Editing an antibody Fv against an ABM domain-containing protein

The target is an ABM domain-containing protein from Gammaproteobacteria.

Target sequence: MIIVKGSFPIKEDEQPDALALVQALASASRGERGCLAYEVYLQADAPRVIMVWQQWSNLDALEIHFGSEHVGAFLDAIPDMIDGDVTSARFDVSSMDGDPIVEEVGEIVPMVLADNIILH

Starting Fv, numbered sequentially along each chain: VH: EVQLVESGGGLVQPGGSLRLSCAASGFHIYGHAMHWVRQAPGQGLEWVAYIHPALDRTSYADSVKGRFTISADTSKNTAYLQMNSLRAEDTAVYYCARSQVVQDGDRASYSFAYWGQGTLVTVSS VL: DIQMTQSPSSLSASVGDRVTITCRASQSIYNFLAWYQQKPGKAPKLLIYSASTLQSGVPSRFSGSRSGTDFTLTISSLQPEDFATYYCQQDYDDDLVFTFGQGTKVEIK

Structure prediction before any mutation:
């Protein structure tokens, strides 16, 4: 299982439009077969920062997601709204709390900080 | 329209280095699996390297591991193949390709749906 | 690495013939196989992916099938433009290593 966290600092006057774009991206992404979760948050101390929390079944599902039309449309629209550094983190998780699979001791996967959504 | 245009091929001596470029248009390479595939004169196809820029994933054929490096510059929408310690057997037409990544059950097909025209690399004394 | 063995290495055929090319994987790859056509001096062209799915724009005379680790490309009625070299390719390997067969050249009889 792959977890992806992304943070998008938005221009103050673009925040409602950017939030609508991110919510549209989330709605389309939840329809993908390998998407286990796609959640949108605002940072409590800085609501112009939009955070996305994603869960994907495997790397193939995440590759399909990045190549989708709805991600392409998002990448076309979002750059002009950004004010600051976009950051992301990816976590490779071999098991979850409450996993019903008990044949082996749960594996702690080292945190792999994969790079980086790069804005154009 | 998806287009891939290779450049940087040429004549190089054994032990030399060369960098190939694949300029992409009609899509963002950031979200797509990009490949290099080579074909020696009169021979079959050999896959060389893979990159997915968003995932920062790479893989290499055993024949080129440690000598070749695939990379991408998403700001230029361009993939690269840095070829070092070149040998005569590296002589080939080098194609850039993009996968069509299509869900098939719990996995994906990574078939090469888009190809450039190729660039010739000749390694000769 | 997963090895792909094509047969025959070459064949001669006439326009209108039914042509069958086979590809064997060294282990189970399920349906993760593609077929390509290549004409001299040209880049390869994807014909079939996922063993049997026809790529958009490819004529319906091309078809693919699987039986275990054996994969078949069939051209139901060979046309003049079908004289080319055909390659199979596996995309199952978890290490993201992609392997082509050695190719099958289809020539005019």
């Amino acid at each position: 299982m792959i977890i992806v966290k992304g943070s998008f600092p938005i221009k103050e006057d673009e925040q409602p439009d950017a939030l609508a774009l991110v919510q549209a991206l989330a709605s389309a992404s939840r329809g993908e077969r390998g998407c286990l979760a796609y959640e949108v948050y605002l940072q409590a101390d800085a609501p112009r920062v939009i955070m996305v929390w994603q869960q994907w079944s495997n790397l193939d599902a995440l590759e399909i997601h990045f190549g989708s039309e709805h991600v392409g449309a998002f990448l076309d629209a979002i750059p002009d709204m950004i004010d600051g550094d976009v950051t992301s983190a990816r976590f490779d998780v071999s098991s979850m709390d409450g996993d019903p699979i008990v044949e082996e001791v749960g594996e702690i996967v080292p945190m792999v900080l994969a790079d980086n959504i790069i804005l154009h | 329209e998806v287009q891939l245009v290779e450049s940087g091929g040429g004549l190089v001596q054994p032990g030399g280095s060369l960098r190939l470029s694949c300029a992409a248009s009609g899509f963002h390479i950031y979200g797509h699996a990009m490949h290099w595939v080579r074909q020696a004169p009169g021979q079959g196809l050999e896959w060389v390297a893979y990159i997915h820029p968003a995932l920062d994933r790479t893989s290499y054929a055993d024949s080129v591991k440690g000598r070749f490096t695939i990379s991408a510059d998403t700001s230029k929408n361009t993939a690269y193949l840095q070829m070092n310690s070149l040998r005569a057997e590296d002589t080939a037409v080098y194609y850039c390709a993009r996968s069509q990544v299509v869900q098939d059950g719990d996995r994906a097909s990574y078939s090469f749906a888009y190809w450039g025209q190729g660039t010739l690399v000749t390694v000769s004394s | 690495d997963i090895q792909m063995t094509q047969s025959p290495s070459s064949l001669s055929a006439s326009v209108g013939d039914r042509v069958t090319i086979t590809c064997r994987a060294s282990q189970s790859i399920y349906n993760f196989l593609a077929w390509y056509q290549q004409k001299p001096g040209k880049a390869p062209k994807l014909l079939i992916y996922s063993a049997s799915t026809l790529q958009s724009g490819v004529p319906s005379r091309f078809s693919g099938s699987r039986s275990g680790t054996d994969f078949t490309l069939t051209i139901s009625s060979l046309q003049p433009e079908d004289f080319a070299t055909y390659y199979c390719q596996q995309d199952y390997d978890d290490d993201l290593v992609f392997t082509f067969g050695q190719g099958t050249k289809v020539e005019i009889k």

All structures and effects on binding described here are computed by a model rather than measured.

The first design makes the heavy-chain edit Gly31Ser in CDR-H1, and it ranks higher than the start. Glycine forms a backbone hydrogen bond with target Gly67. Serine instead rests against target Phe66 and hydrogen bonds to its backbone, while heavy-chain Val101 gains contact with target Glu63. A small polar side chain seems to suit this spot beside the target helix. This design becomes the reference, the running best on which edits are made and judged.

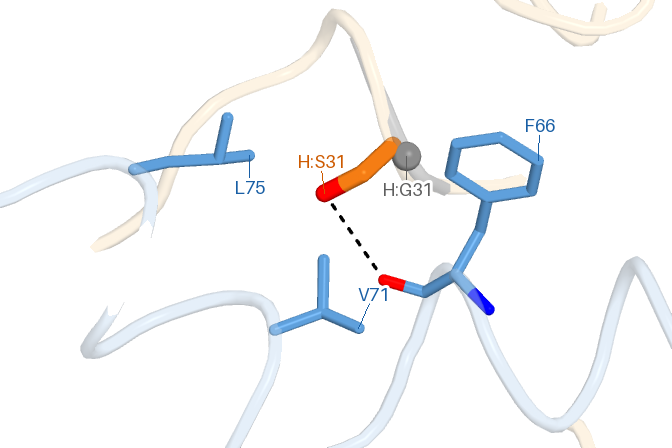
Heavy-chain Gly31Ser near target Phe66, Val71 and Leu75, with the old residue gray, the new one orange and the target's residues blue. Dashes in these pictures mark polar contacts in a single prediction; the text counts only contacts that most of the models share.

Heavy-chain Gly26Lys/Gln103Asn ranks about level with the reference and is not kept. Position 26 in CDR-H1 has no lasting target contact before or after. In CDR-H3, the shorter Asn103 still reaches target Arg33 and Ile64. Heavy-chain Val101 loses contact with target Ile64, and heavy-chain Tyr110 loses its hydrogen bond to target Asp60, at no evident net cost.

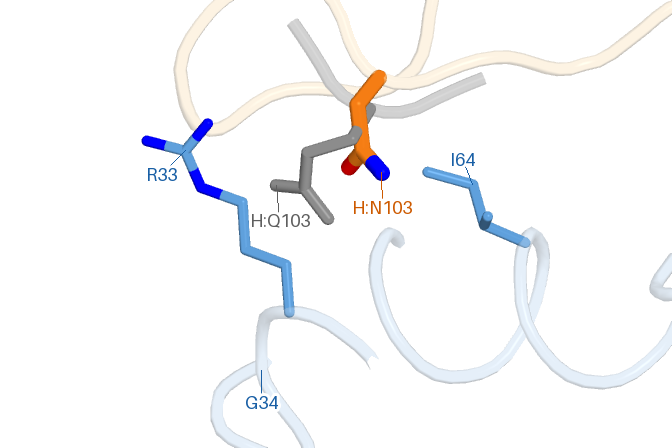
Heavy-chain Gln103Asn with target Arg33, Gly34 and Ile64.

Heavy-chain Tyr110Phe, in CDR-H3, is computed to be neutral, so tyrosine stays. Removing the hydroxyl removes the hydrogen bonds to target Asp60 and Glu63, but the ring lies against both residues, and heavy-chain Tyr30 picks up target Leu75. Those hydrogen bonds may be worth little overall, since polar groups must give up water to form them.

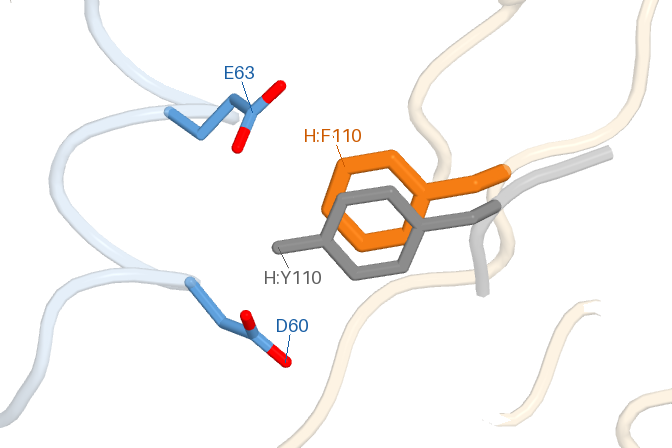
Heavy-chain Tyr110Phe with target Asp60 and Glu63.

With heavy-chain Arg107Lys, also in CDR-H3, the Fv is about as likely to bind as before, by the model. Either side chain only grazes target Asp60, and the positive charge is preserved, which probably explains the indifference. The reference stands.

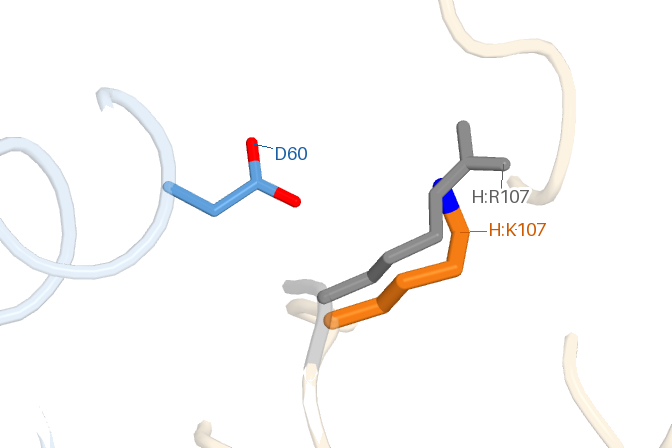
Heavy-chain Arg107Lys beside target Asp60.

Heavy-chain Tyr30Pro, in CDR-H1, is predicted to destabilize the complex and is dropped. In the reference, the tyrosine hydrogen bonds to the backbone of target Val109 and leans on target Met111. Proline keeps no regular contact, and neighboring heavy-chain Ser31 loses its hydrogen bond to target Phe66. Proline restricts the backbone, so it may disturb the loop as well as remove a useful side chain.

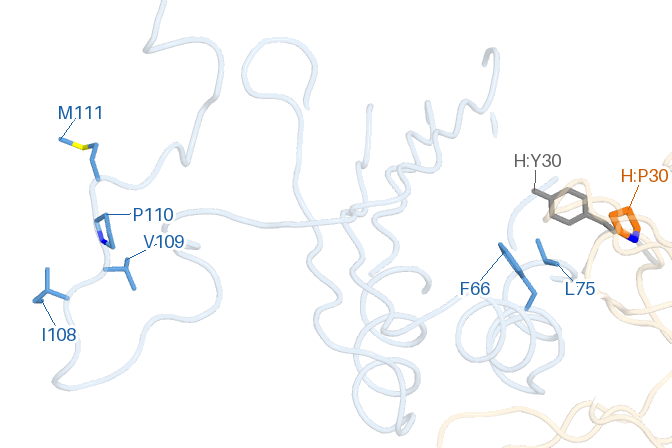
Heavy-chain Tyr30Pro with target Phe66, Leu75 and Ile108 through Met111.

The design with heavy-chain Ser31Thr/Val102Ile ranks lower and is set aside. Threonine keeps serine's contact and hydrogen bond with target Phe66, and position 102 in CDR-H3 only brushes target Ile64 either way. Each edit adds a carbon, but the contacts do not explain the decline, and neither edit can be blamed alone.

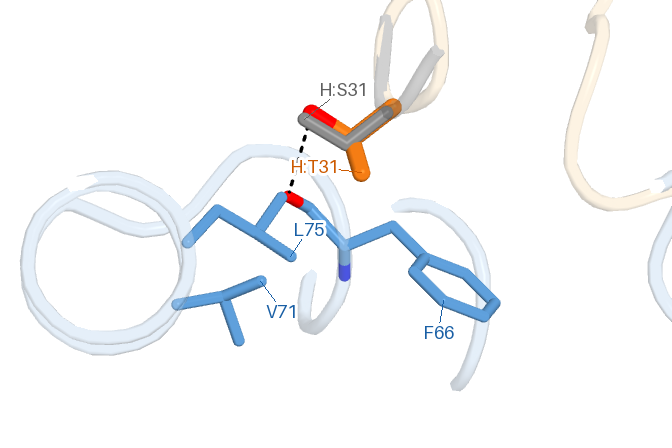
Heavy-chain Ser31Thr with target Phe66, Val71 and Leu75.

Heavy-chain Pro53Ala/Tyr110Gln is computed to be favorable. Position 53 in CDR-H2 remains in marginal contact with target Val109. Gln110 keeps a hydrogen bond to target Glu63 but gives up the ring's packing and the bond to target Asp60. Target Glu63 also loses its hydrogen bond with heavy-chain Tyr50 and its salt bridge with heavy-chain Arg57. These losses do not account for a gain, and the credit cannot be divided between the edits. Both pass into the new reference.

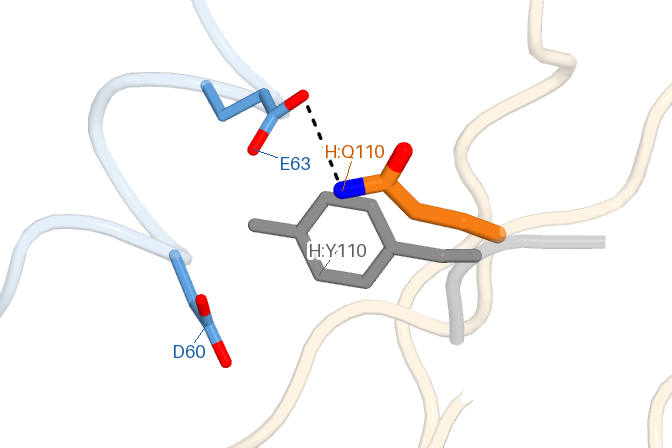
Heavy-chain Tyr110Gln with target Asp60 and Glu63.

With heavy-chain Leu55Tyr in CDR-H2, the Fv is far less likely to bind, by the model. Leucine nestles against target Leu62, Glu63 and Phe66, and its backbone hydrogen bonds to target Arg90. The tyrosine variant cannot be placed reliably on the target, so its contacts are unknown. Plausibly the larger, polar-tipped ring does not fit where leucine does. Leucine stays.

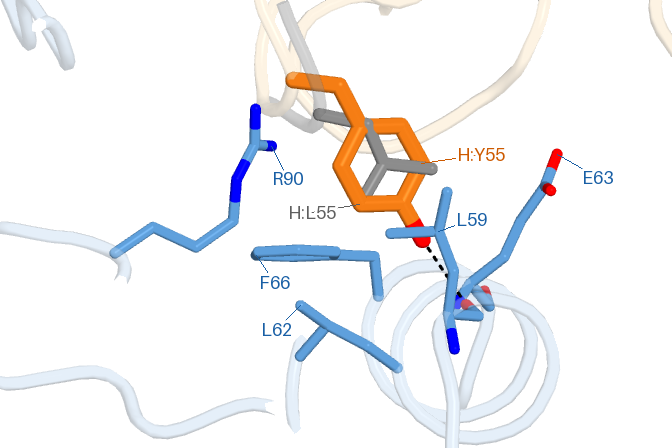
Heavy-chain Leu55Tyr with target Leu59, Leu62, Glu63, Phe66 and Arg90.

Next door, heavy-chain Ala54Phe ranks far lower than the reference and is discarded. Alanine touches target Phe66, whereas phenylalanine reaches target Leu62 as well, and the salt bridge from heavy-chain Arg57 to target Glu63 returns. However, heavy-chain His52 and Leu55 both lose contact with target Phe66. The new ring appears to make its contacts by displacing neighbors that fit better.

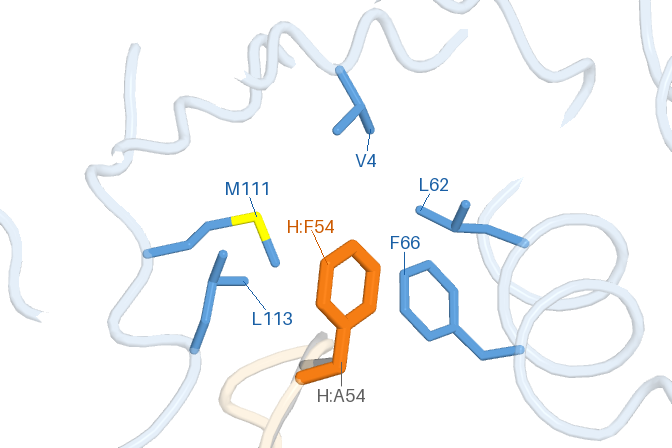
Heavy-chain Ala54Phe with target Val4, Leu62, Phe66, Met111 and Leu113.

The design carrying heavy-chain Ala53Phe/Gln103Tyr is expected to be a weaker binder. Phe53 loses alanine's faint contact with target Val109. Tyr103 keeps target Arg33 and Ile64, adds target Asp60 and Ala61, and hydrogen bonds to target Ser57. The Fv shifts, with heavy-chain Tyr30 meeting target Phe66, and target Arg33 trading its salt bridge with heavy-chain Asp106 for a hydrogen bond to the backbone of heavy-chain Asp104. The shift and lost charge pair may outweigh the added contacts, though either edit could be responsible. Neither is kept.

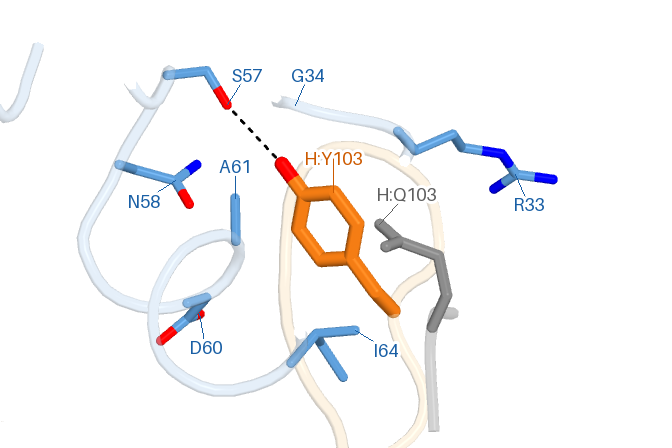
Heavy-chain Gln103Tyr with target residues including Arg33, Ser57, Asp60, Ala61 and Ile64.

Heavy-chain Ser31Ile/His52Thr is computed to be strongly unfavorable, leaving the reference unchanged. Ile31 touches target Phe66 and Leu75 but lacks serine's hydrogen bond. In CDR-H2, Thr52 gains a hydrogen bond to target Glu63 but loses histidine's contact with target Phe66. The Fv moves, and heavy-chain Gln110 loses its bond to target Glu63. Both edits remove an interaction with Phe66, a plausible cause, although their effects cannot be separated.

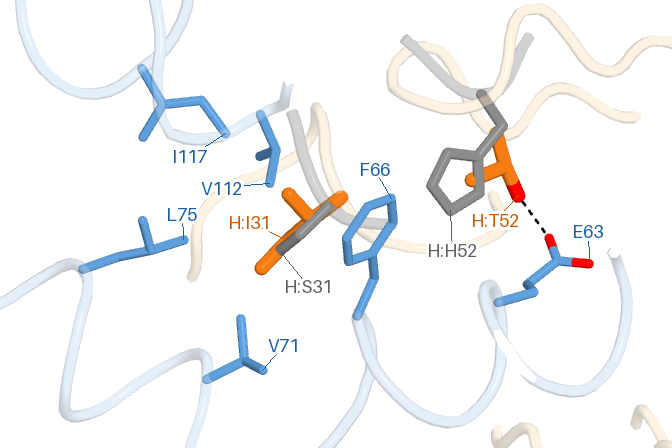
Heavy-chain Ser31Ile/His52Thr with target residues including Glu63, Phe66, Val71 and Leu75.

Heavy-chain Arg57Trp, in CDR-H2, is predicted to destabilize the complex greatly, so arginine is retained. Both side chains lie against target Leu59, and the only contact lost is between heavy-chain Val101 and target Glu63. That hardly explains so large a drop. Removing a positive charge near an acidic surface may contribute, as may the rigid bulk of tryptophan.

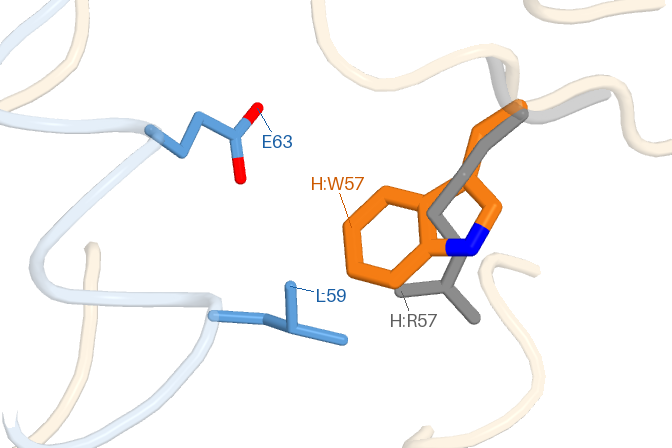
Heavy-chain Arg57Trp with target Leu59 and Glu63.

Heavy-chain Gln110Arg is predicted to stabilize the complex. Where glutamine only hydrogen bonds to target Glu63, arginine lies along that residue and forms salt bridges with both it and target Asp60. Heavy-chain Tyr50 also regains its hydrogen bond to Glu63. The acidic side chains sit about a helical turn apart, and a long, positively charged residue seems well suited to spanning them. This design becomes the reference.

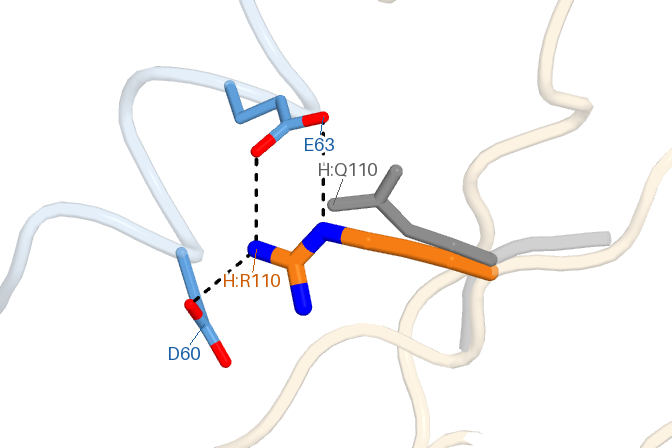
Heavy-chain Gln110Arg with target Asp60 and Glu63.

Heavy-chain Asp56Arg, in CDR-H2, leaves the ranking essentially unchanged and is not adopted. Aspartate has no consistent partner on the target, while arginine hydrogen bonds to the backbone of target Ser88. Holding a flexible side chain still may cost about as much as this peripheral bond returns.

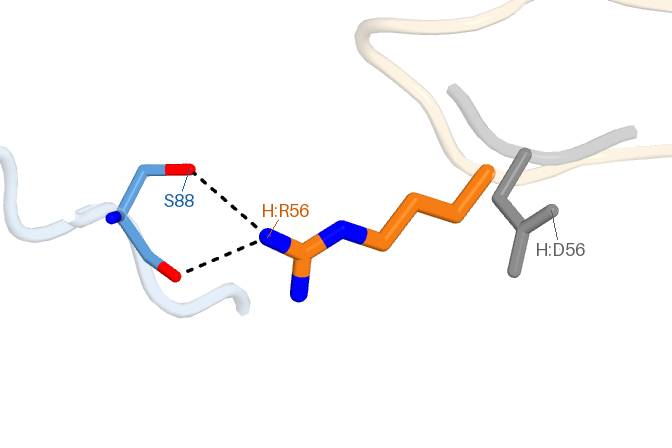
Heavy-chain Asp56Arg beside target Ser88.

With heavy-chain Asp104Tyr in CDR-H3, the Fv is expected to be neither a stronger nor a weaker binder. Neither residue holds a contact with the target, which likely explains why such different side chains are tolerated. The reference keeps aspartate.

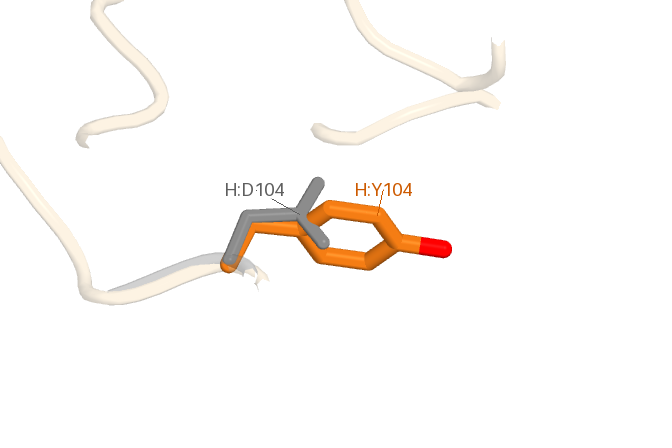
Heavy-chain Asp104Tyr, with no target residue near enough to draw.

The best design overall carries heavy-chain Gly31Ser/Pro53Ala/Tyr110Arg. It ranks far higher than the start, and its interface is predicted with confidence.

Final sequence: VH: EVQLVESGGGLVQPGGSLRLSCAASGFHIYSHAMHWVRQAPGQGLEWVAYIHAALDRTSYADSVKGRFTISADTSKNTAYLQMNSLRAEDTAVYYCARSQVVQDGDRASRSFAYWGQGTLVTVSS VL: DIQMTQSPSSLSASVGDRVTITCRASQSIYNFLAWYQQKPGKAPKLLIYSASTLQSGVPSRFSGSRSGTDFTLTISSLQPEDFATYYCQQDYDDDLVFTFGQGTKVEIK

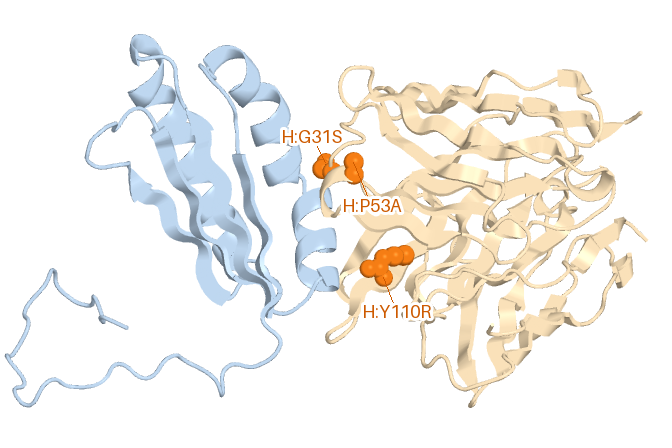
The final complex, with the target pale blue, the binder pale orange and the side chains that differ from the start as orange spheres.

The predictions favor a binder that matches both the acidic and the hydrophobic parts of the target's helical surface, here through heavy-chain residues with no steady light-chain contact. Target Asp60 and Glu63 are best served by arginine at heavy-chain position 110, with heavy-chain Tyr50 alongside. Nearby, heavy-chain Arg57 on target Leu59 is much preferred to tryptophan. Positive charge seems to need careful placement, since adding it at heavy-chain position 56 brings no gain.

Around target Leu62 and Phe66, the model prefers a close fit from heavy-chain Ser31, His52, Ala54 and Leu55, with a small hydrogen-bonding side chain at 31, a very small one at 54 and an aliphatic one at 55. Heavy-chain Val101, Gln103 and Ala108 cover target Ile64, heavy-chain Asp106 pairs with target Arg33, and heavy-chain His28 bonds to target Asp76, though none of these is tested alone.

On the heavy chain, the predictions argue against proline at 30 and large aromatic residues at 54, 55 and 57. Less certainly, because the edits come in pairs, they also disfavor branched side chains at 31, threonine at 52, and aromatic rings at 53 and 103. Added bulk can create new contacts while breaking those that appear to matter more.